# Reshaping a nanobody against the flagellar protein FlgN

The surface this nanobody covers on FlgN, a flagellar protein from Hahella, is mostly helical, with oily and aromatic side chains bordered by charged ones. The target sequence may represent just one domain of the protein.

Target: MNTLEAQRCRLQEELALAEKELEELLRTPNPNKTMVNFYSDLLVRNRELIRMIDTHLSQSSHWITDRANSIAKLADGVA

Starting nanobody: DVQLVESGGGLVQPGGSLRLSCAASESLSIFFVMAWYRQGPGEQRELVAVISLPGFSSYADSVKGRFTISRDNAKNMVYLLMSNLRPEDTAVYYCNRGTKPPWGQGTQVTVSS

The predicted pose of the binder on its target:
Amino acid sequence: MNTLEAQRCRLQEELALAEKELEELLRTPNPNKTMVNFYSDLLVRNRELIRMIDTHLSQSSHWITDRANSIAKLADGVA
Amino acid sequence: DVQLVESGGGLVQPGGSLRLSCAASESLSIFFVMAWYRQGPGEQRELVAVISLPGFSSYADSVKGRFTISRDNAKNMVYLLMSNLRPEDTAVYYCNRGTKPPWGQGTQVTVSS
Repeated sequence: MNTLEAQRCRLQEELALAEKELEELLRTPNPNKTMVNFYSDLLVRNRELIRMIDTHLSQSSHWITDRANSIAKLADGVA
Repeated sequence: DVQLVESGGGLVQPGGSLRLSCAASESLSIFFVMAWYRQGPGEQRELVAVISLPGFSSYADSVKGRFTISRDNAKNMVYLLMSNLRPEDTAVYYCNRGTKPPWGQGTQVTVSS
């Protein structure tokens, strides 16, 4: 079973790969239309899914953010 | 080394159907993209269909609505279901993990009356 964080990580990795591949394709003359459409549609899809996951995680991460801020204040005082 | 073995080609009449299979020697889950290409006599290899690991797919305009790519990651298989075949579909069909060598031997599809 995969957590939402793990799913987000995979979607982000797919995004990075698709962005790189699409950039390389668009630099060639007459890039393959099917491959351009494939990566373009994948980028749109994965960005949308990540946005949905981030919205959900934001709603449940309130206490984590408060805890991280507390830790940051302690580290700042060490200097 | 990953080996990809294509099979399922043959002689078929126009309007007929075939299902091509691609067997991988390693787990397909390590390959984000799998694709089918074809090469007709004296022609360059052309992309026919592409599918991502989660199952998102795209097709060349010449085969849209007639061909379906699928992958079964548990069985390490990629498929190309070809319907309403035409003489122009005659080619050697190759399975590949993107656009990168090496290429396999392929499987011959011949559409002839």

Residues are numbered sequentially along each chain, with no antibody numbering scheme. At the start, the binder's V33, V50, S52 and S58 gather around the target's F38. F32 in CDR1 lies against the target's E14, L17 and L42, while framework residue L47 covers the target's N32, T34 and M35.

Each step makes one or more substitutions in the binder and is compared with the reference, the best design up to that point. All structures and changes in binding here are computed, and none is measured.

## S57->T

What does an extra methyl group do at this CDR2 position? S57->T scores below the reference, which is still the starting nanobody. The serine only grazes the target's F38, and with threonine the complex can no longer be modelled reliably. So faint a contact does not explain the loss.

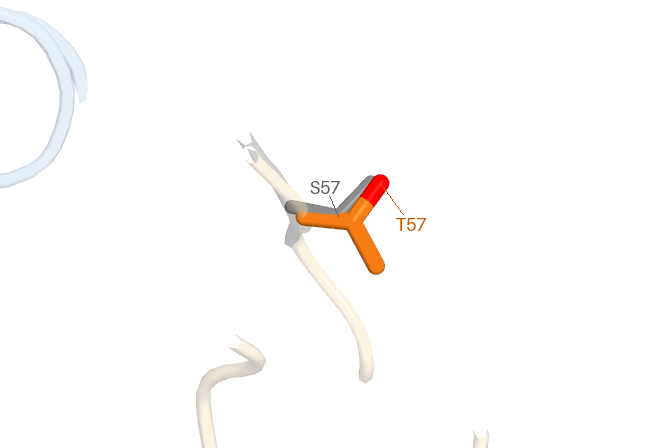
S57->T, with no target residue near enough to draw; close-ups show the old side chain in gray, the new one in orange and target residues in blue. Only one of the repeated predictions is pictured each time, with dashes for its possible hydrogen bonds; the text follows the consensus of the predictions, so the two can differ.

## S57->L

How does leucine fare in the same place? S57->L is predicted to be very damaging. A larger hydrophobic group could in principle build on the serine's slight contact with the target's F38, but no dependable binding arrangement emerges.

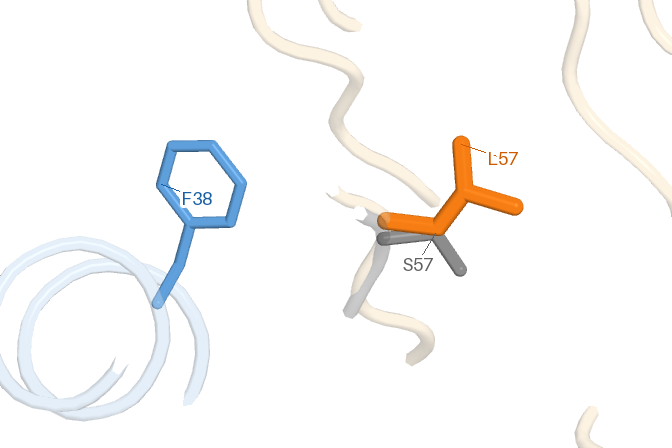
S57->L beside the target's F38.

## S57->Y

And an aromatic ring? S57->Y also comes out far behind in the prediction, again leaving the nanobody's placement uncertain. With leucine and tyrosine both costly, the likely reading is that CDR2 cannot accommodate much bulk here. S57 stays.

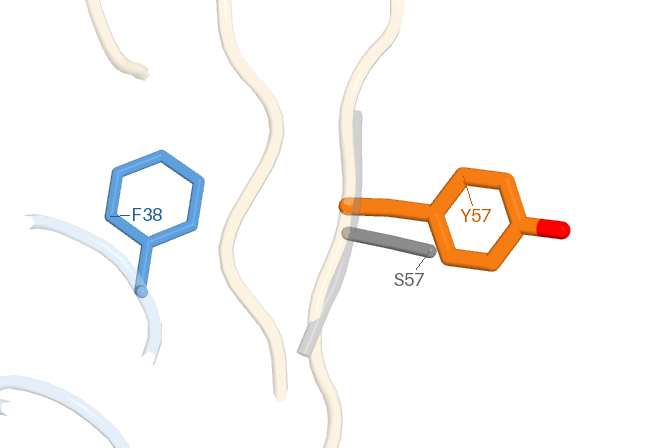
S57->Y and the target's F38.

## F32->Y

What happens when the CDR1 phenylalanine gains a hydroxyl? F32->Y is predicted to be tolerated, with no real gain. Tyrosine keeps the contacts with the target's E14, L17 and L42 and adds a hydrogen bond to E14, while the binder's F56 picks up the target's L42. The new bond may only repay the cost of taking water away from its partners. The reference keeps F32.

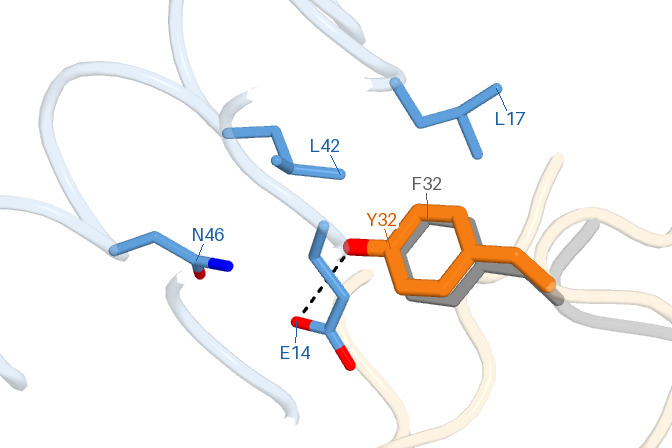
F32->Y among the target's E14, L17, L42 and N46.

## F56->L

Does it matter whether position 56 is aromatic or aliphatic? F56->L is predicted to be advantageous. Phenylalanine rests against the target's R45, whereas leucine settles against its D41 and L42. Leucine against leucine is a natural hydrophobic pairing, and the smaller, branched side chain probably fits this part of the helix more closely. L56 enters the reference.

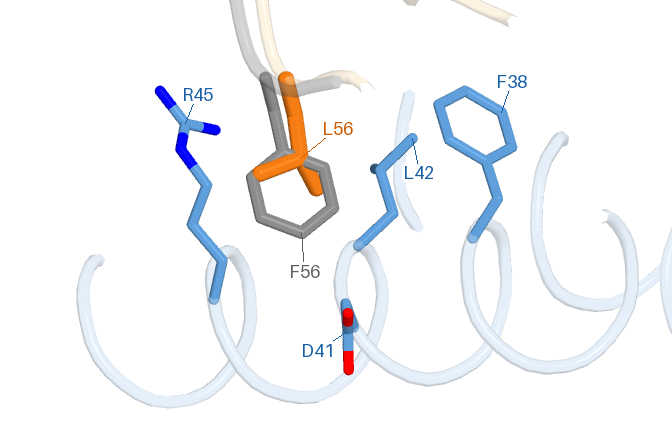
F56->L with the target's F38, D41, L42 and R45.

## F32->R, V33->I and V50->I

What comes of an arginine and two isoleucines together? F32->R, V33->I and V50->I are predicted to destabilize the complex severely, and no trustworthy model of it results. The original residues cover the target's L17, M35, F38, Y39 and L42. A charge beside the leucines or crowding around F38 could be responsible, but the effects cannot be separated. None of the three is kept.

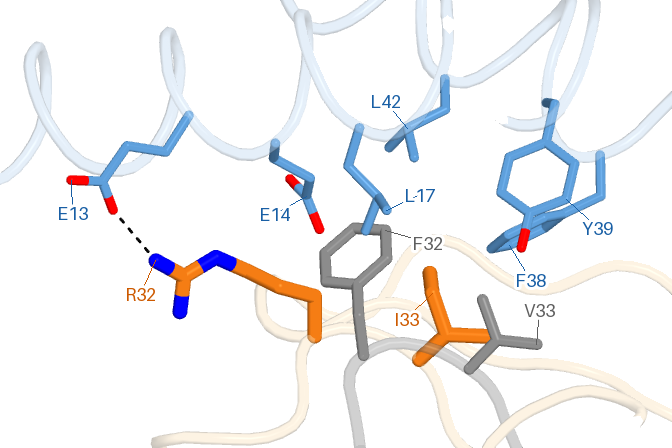
F32->R and V33->I with the target's E13, E14, L17, F38, Y39 and L42.

## F32->L, G98->P and T99->L

How does the design respond to changing CDR1 and CDR3 at once? F32->L, G98->P and T99->L together score above the reference. L32 keeps the phenylalanine's partners and adds the target's A18. P98 meets the target's M35, where glycine had no steady contact, and position 99 trades a faint touch on M35 for contact with the target's L25.

Broader hydrophobic coverage is a plausible cause, and proline may also stiffen CDR3. The credit belongs to the set, and all three are carried forward.

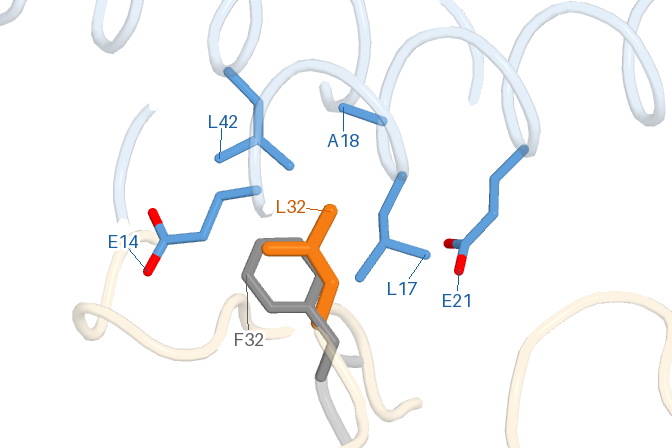
F32->L among the target's E14, L17, A18, E21 and L42.

## P54->W

What does the largest side chain do in place of a CDR2 proline? P54->W scores far below the reference. Proline sits against the target's R45 in the current model, but tryptophan reaches its Q7 and L11 instead.

Other contacts move too. The binder's L53 backbone gains a hydrogen bond to the target's E14, L32 exchanges the target's A18 and L42 for E13, and V33 loses the target's Y39. The ring seems to pull the nanobody out of register, so P54 remains.

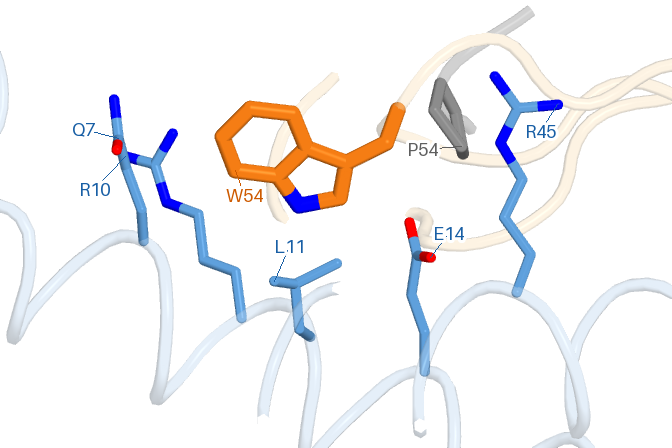
P54->W with the target's Q7, R10, L11, E14 and R45.

## V33->T

What if one methyl of this valine becomes a hydroxyl? V33->T is predicted to stabilize the complex. Valine touches the target's F38 and Y39; threonine gives up Y39, keeps F38 and forms a hydrogen bond to the target's E21. The binder's L32 also gains contact with E21, and P54 with the target's E14.

Threonine has nearly the shape of valine, so it can probably satisfy the glutamate without crowding the aromatic ring. T33 joins the reference.

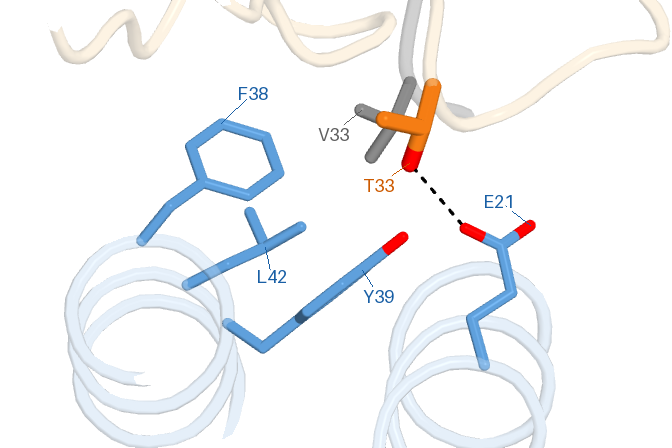
V33->T with the target's E21, F38, Y39 and L42.

## S57->T on the current reference

How does threonine at 57 behave in this changed setting? This time S57->T scores level with the reference. Both residues merely brush the target's F38. The earlier penalty evidently depends on the rest of the design, though the contacts do not show how. Serine is retained.

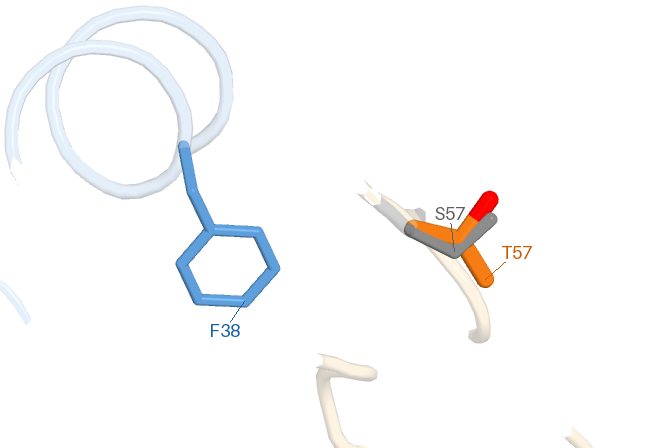
S57->T near the target's F38.

## S58->A

Does the neighboring serine need its hydroxyl? S58->A is predicted to be tolerated, with no advantage. Alanine lies against the target's F38 just as serine does, suggesting that this contact relies on the carbon they share. The reference is unchanged.

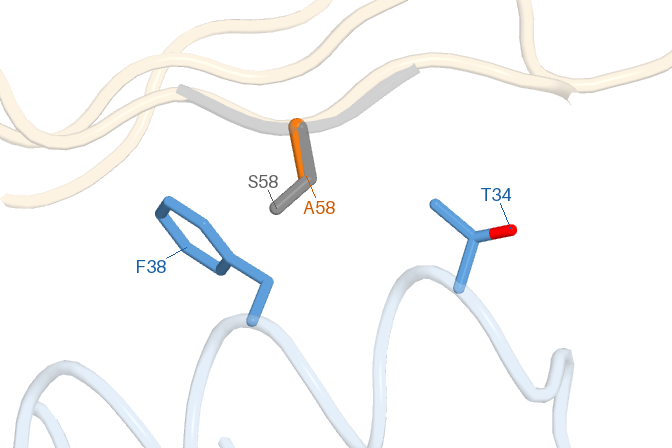
S58->A with the target's T34 and F38.

## L56->F, S57->T and S58->A

What happens when those two substitutions accompany a return to phenylalanine? L56->F, S57->T and S58->A come out behind in the prediction. Positions 57 and 58 keep their contacts, but F56 leaves the target's D41 and L42 for R45. The binder's L32 also loses L42, and P54 loses R45.

Since the other two substitutions are each neutral on this reference, L56->F is the likely cause, in agreement with the earlier step at 56. The set is dropped.

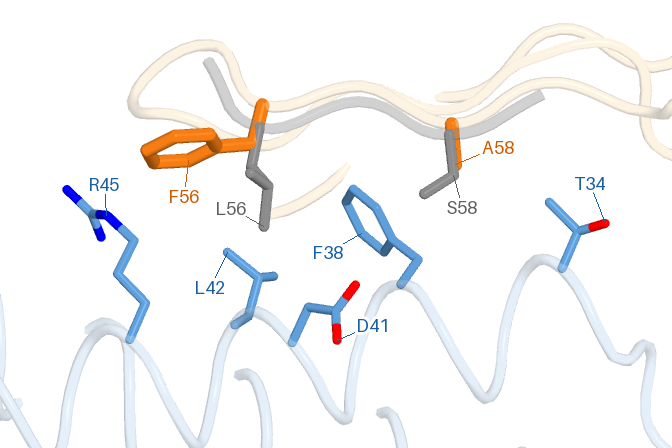
L56->F and S58->A with the target's T34, F38, D41, L42 and R45.

## T33->N, V50->I and I51->V

How do three modest changes of shape add up? T33->N, V50->I and I51->V are predicted to be highly damaging. N33 preserves the hydrogen bond to the target's E21 and the contact with F38. I50 keeps F38 but loses the target's M35, and position 51 stays at the fringe.

Elsewhere, the binder's L32 loses the target's E21, L47 loses the target's N32, and L99 gains the target's M35 while losing T28. Keeping the hydrogen bond is apparently not enough when the surrounding fit shifts. No single substitution can be blamed, and none is adopted.

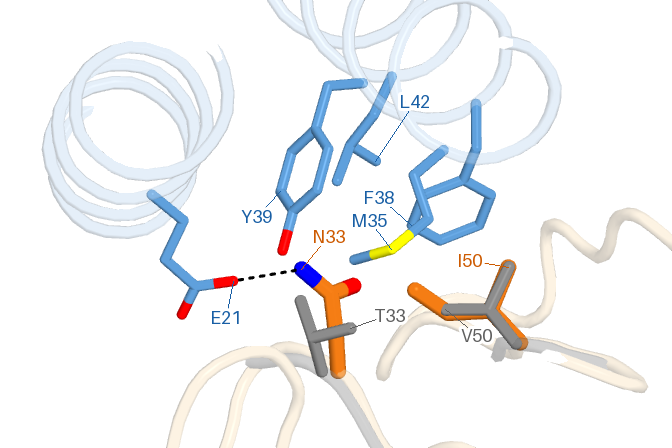
T33->N and V50->I with the target's E21, M35, F38, Y39 and L42.

## I51->V, Y59->R and L99->N

What about two CDR2 changes with a polar residue in CDR3? I51->V, Y59->R and L99->N leave the predicted binding about the same. Before and after, position 51 only skims the target's F38, and position 59 its T34. L99, which by now covers the target's E24, L25 and T28, gives way to an asparagine with no lasting contact.

That patch may contribute little, unless the other substitutions offset its loss. The reference stands.

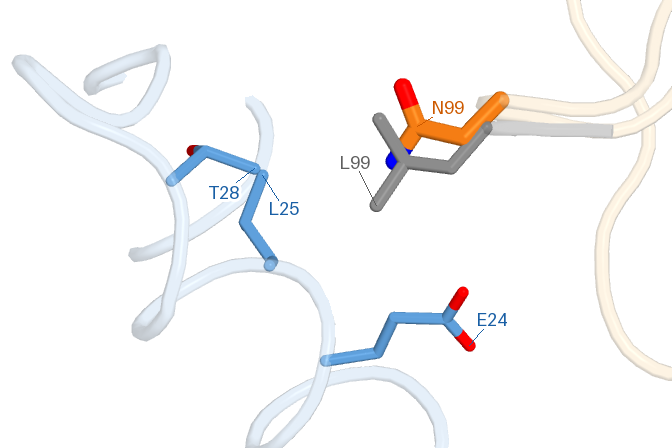
L99->N with the target's E24, L25 and T28.

## P54->E

How does an acid do at 54? P54->E scores below the reference. Proline now touches both E14 and R45 of the target, while glutamate keeps only E14 and makes no salt bridge to the arginine. Like charges may repel, and losing proline's rigid backbone could matter here as with tryptophan. Proline stays.

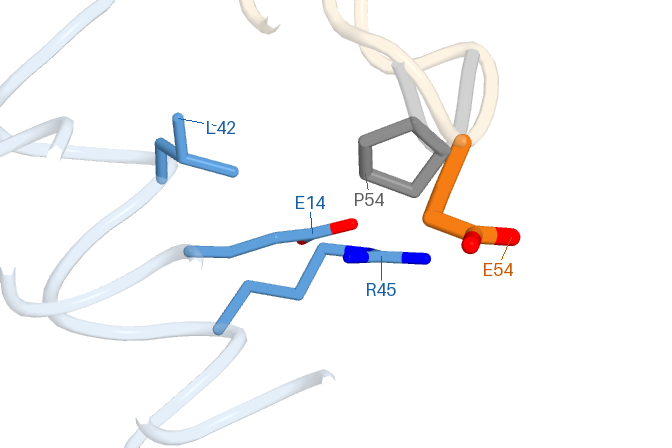
P54->E with the target's E14, L42 and R45.

## T33->E

And an acid at 33? T33->E comes out far behind in the prediction, with no reliable placement of the binder. Threonine donates a hydrogen bond to the target's E21 and touches F38. Glutamate would probably put a longer, negatively charged side chain next to that acid, so T33 is kept.

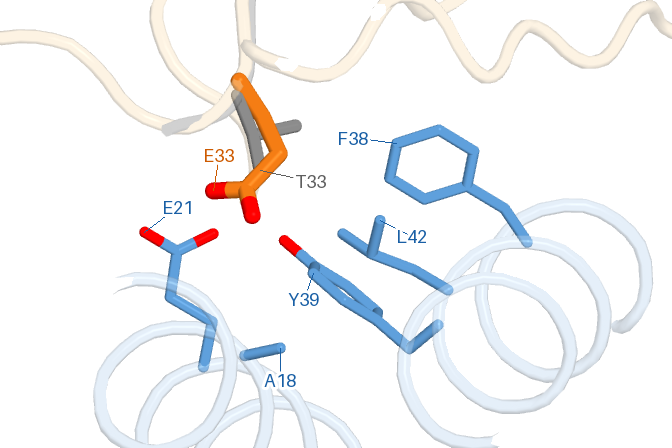
T33->E, laid onto the reference's pose, with the target's A18, E21, F38, Y39 and L42.

## V50->D, S52->V and S58->M

What follows from changing charge and size across CDR2? V50->D, S52->V and S58->M are predicted to destabilize the complex greatly, and its geometry becomes uncertain. All three original residues touch the target's F38, with V50 also meeting M35 and S52 meeting L42. Burying an aspartate or crowding the ring could each be costly, but this step cannot tell them apart. The set is discarded.

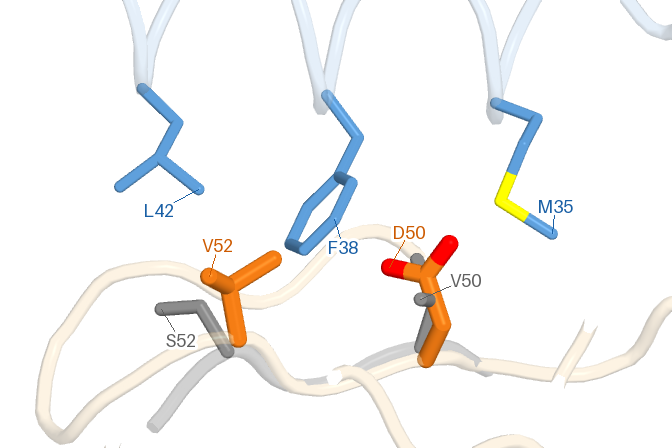
S52->V and V50->D, laid onto the reference's pose, with the target's M35, F38 and L42.

## S57->A

What does trimming position 57 do? S57->A is predicted to be tolerated, without benefit. The serine's glancing contact with the target's F38 disappears, which suggests it adds little. The reference keeps serine.

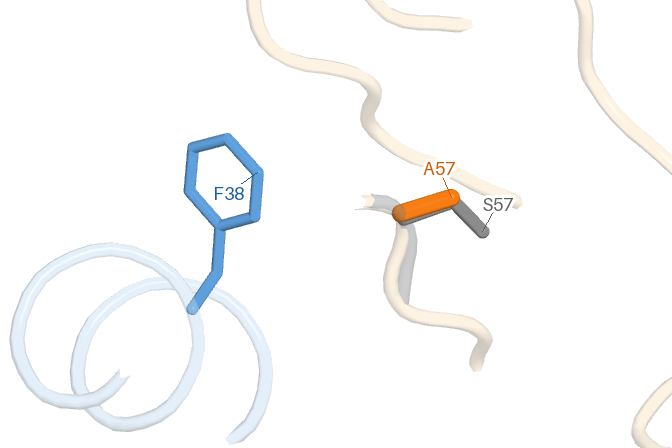
S57->A and the target's F38.

## S52->T

Is there room for another methyl at 52? S52->T scores far below the reference. Serine lies against the target's F38 and L42, and threonine yields no credible model of the complex. A branched side chain may not fit so tight a spot, which would also be consistent with the set containing S52->V. S52 stays.

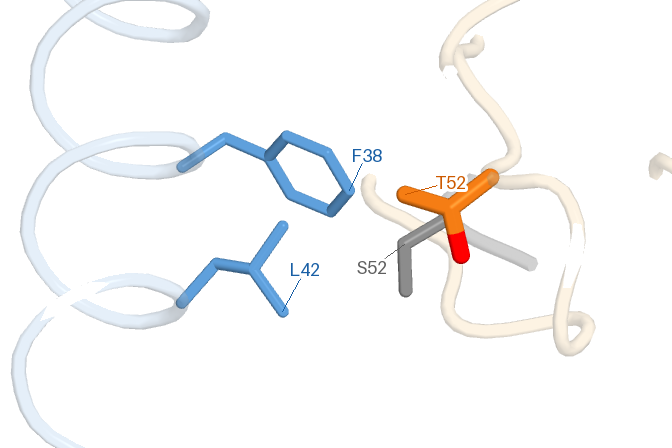
S52->T with the target's F38 and L42.

## The resulting design

The best design overall is the reference reached with V33->T. It carries F32->L, V33->T, F56->L, G98->P and T99->L, scores far above the starting nanobody, and has a confidently modelled interface.

Final nanobody: DVQLVESGGGLVQPGGSLRLSCAASESLSIFLTMAWYRQGPGEQRELVAVISLPGLSSYADSVKGRFTISRDNAKNMVYLLMSNLRPEDTAVYYCNRPLKPPWGQGTQVTVSS

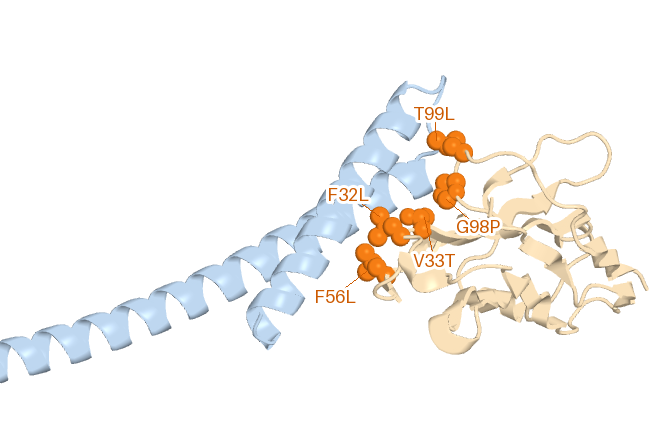
The whole final complex, with the target in pale blue, the binder in pale orange and side chains that differ from the start as orange spheres.

## What FlgN wants from a binder

The predictions favor compact side chains around the target's F38, M35 and L42. On the binder, that means serine at 52, serine or alanine at 58, and probably valine at 50, which was only changed in combination. Threonine at 33 touches F38 while offering a hydrogen bond to the target's E21, and leucine is preferred over phenylalanine at 56, against the target's D41 and L42.

Around this center, the favored design has L32 along the target's helix from E14 to E21, P54 between the target's E14 and R45, and framework L47 and CDR3's P98 on the target's M35. L32 and P98 are supported only as part of a set with L99. That leucine's contacts near the target's L25 may be dispensable, and the modelled salt bridge from the binder's K100 to the target's E24 is untested.

The predictions argue against branching at 52, large residues at 57, tryptophan at 54, and glutamate at 33 or 54, where the target already presents an acid. They favor a close fit around F38, with new contacts added only where that fit is preserved.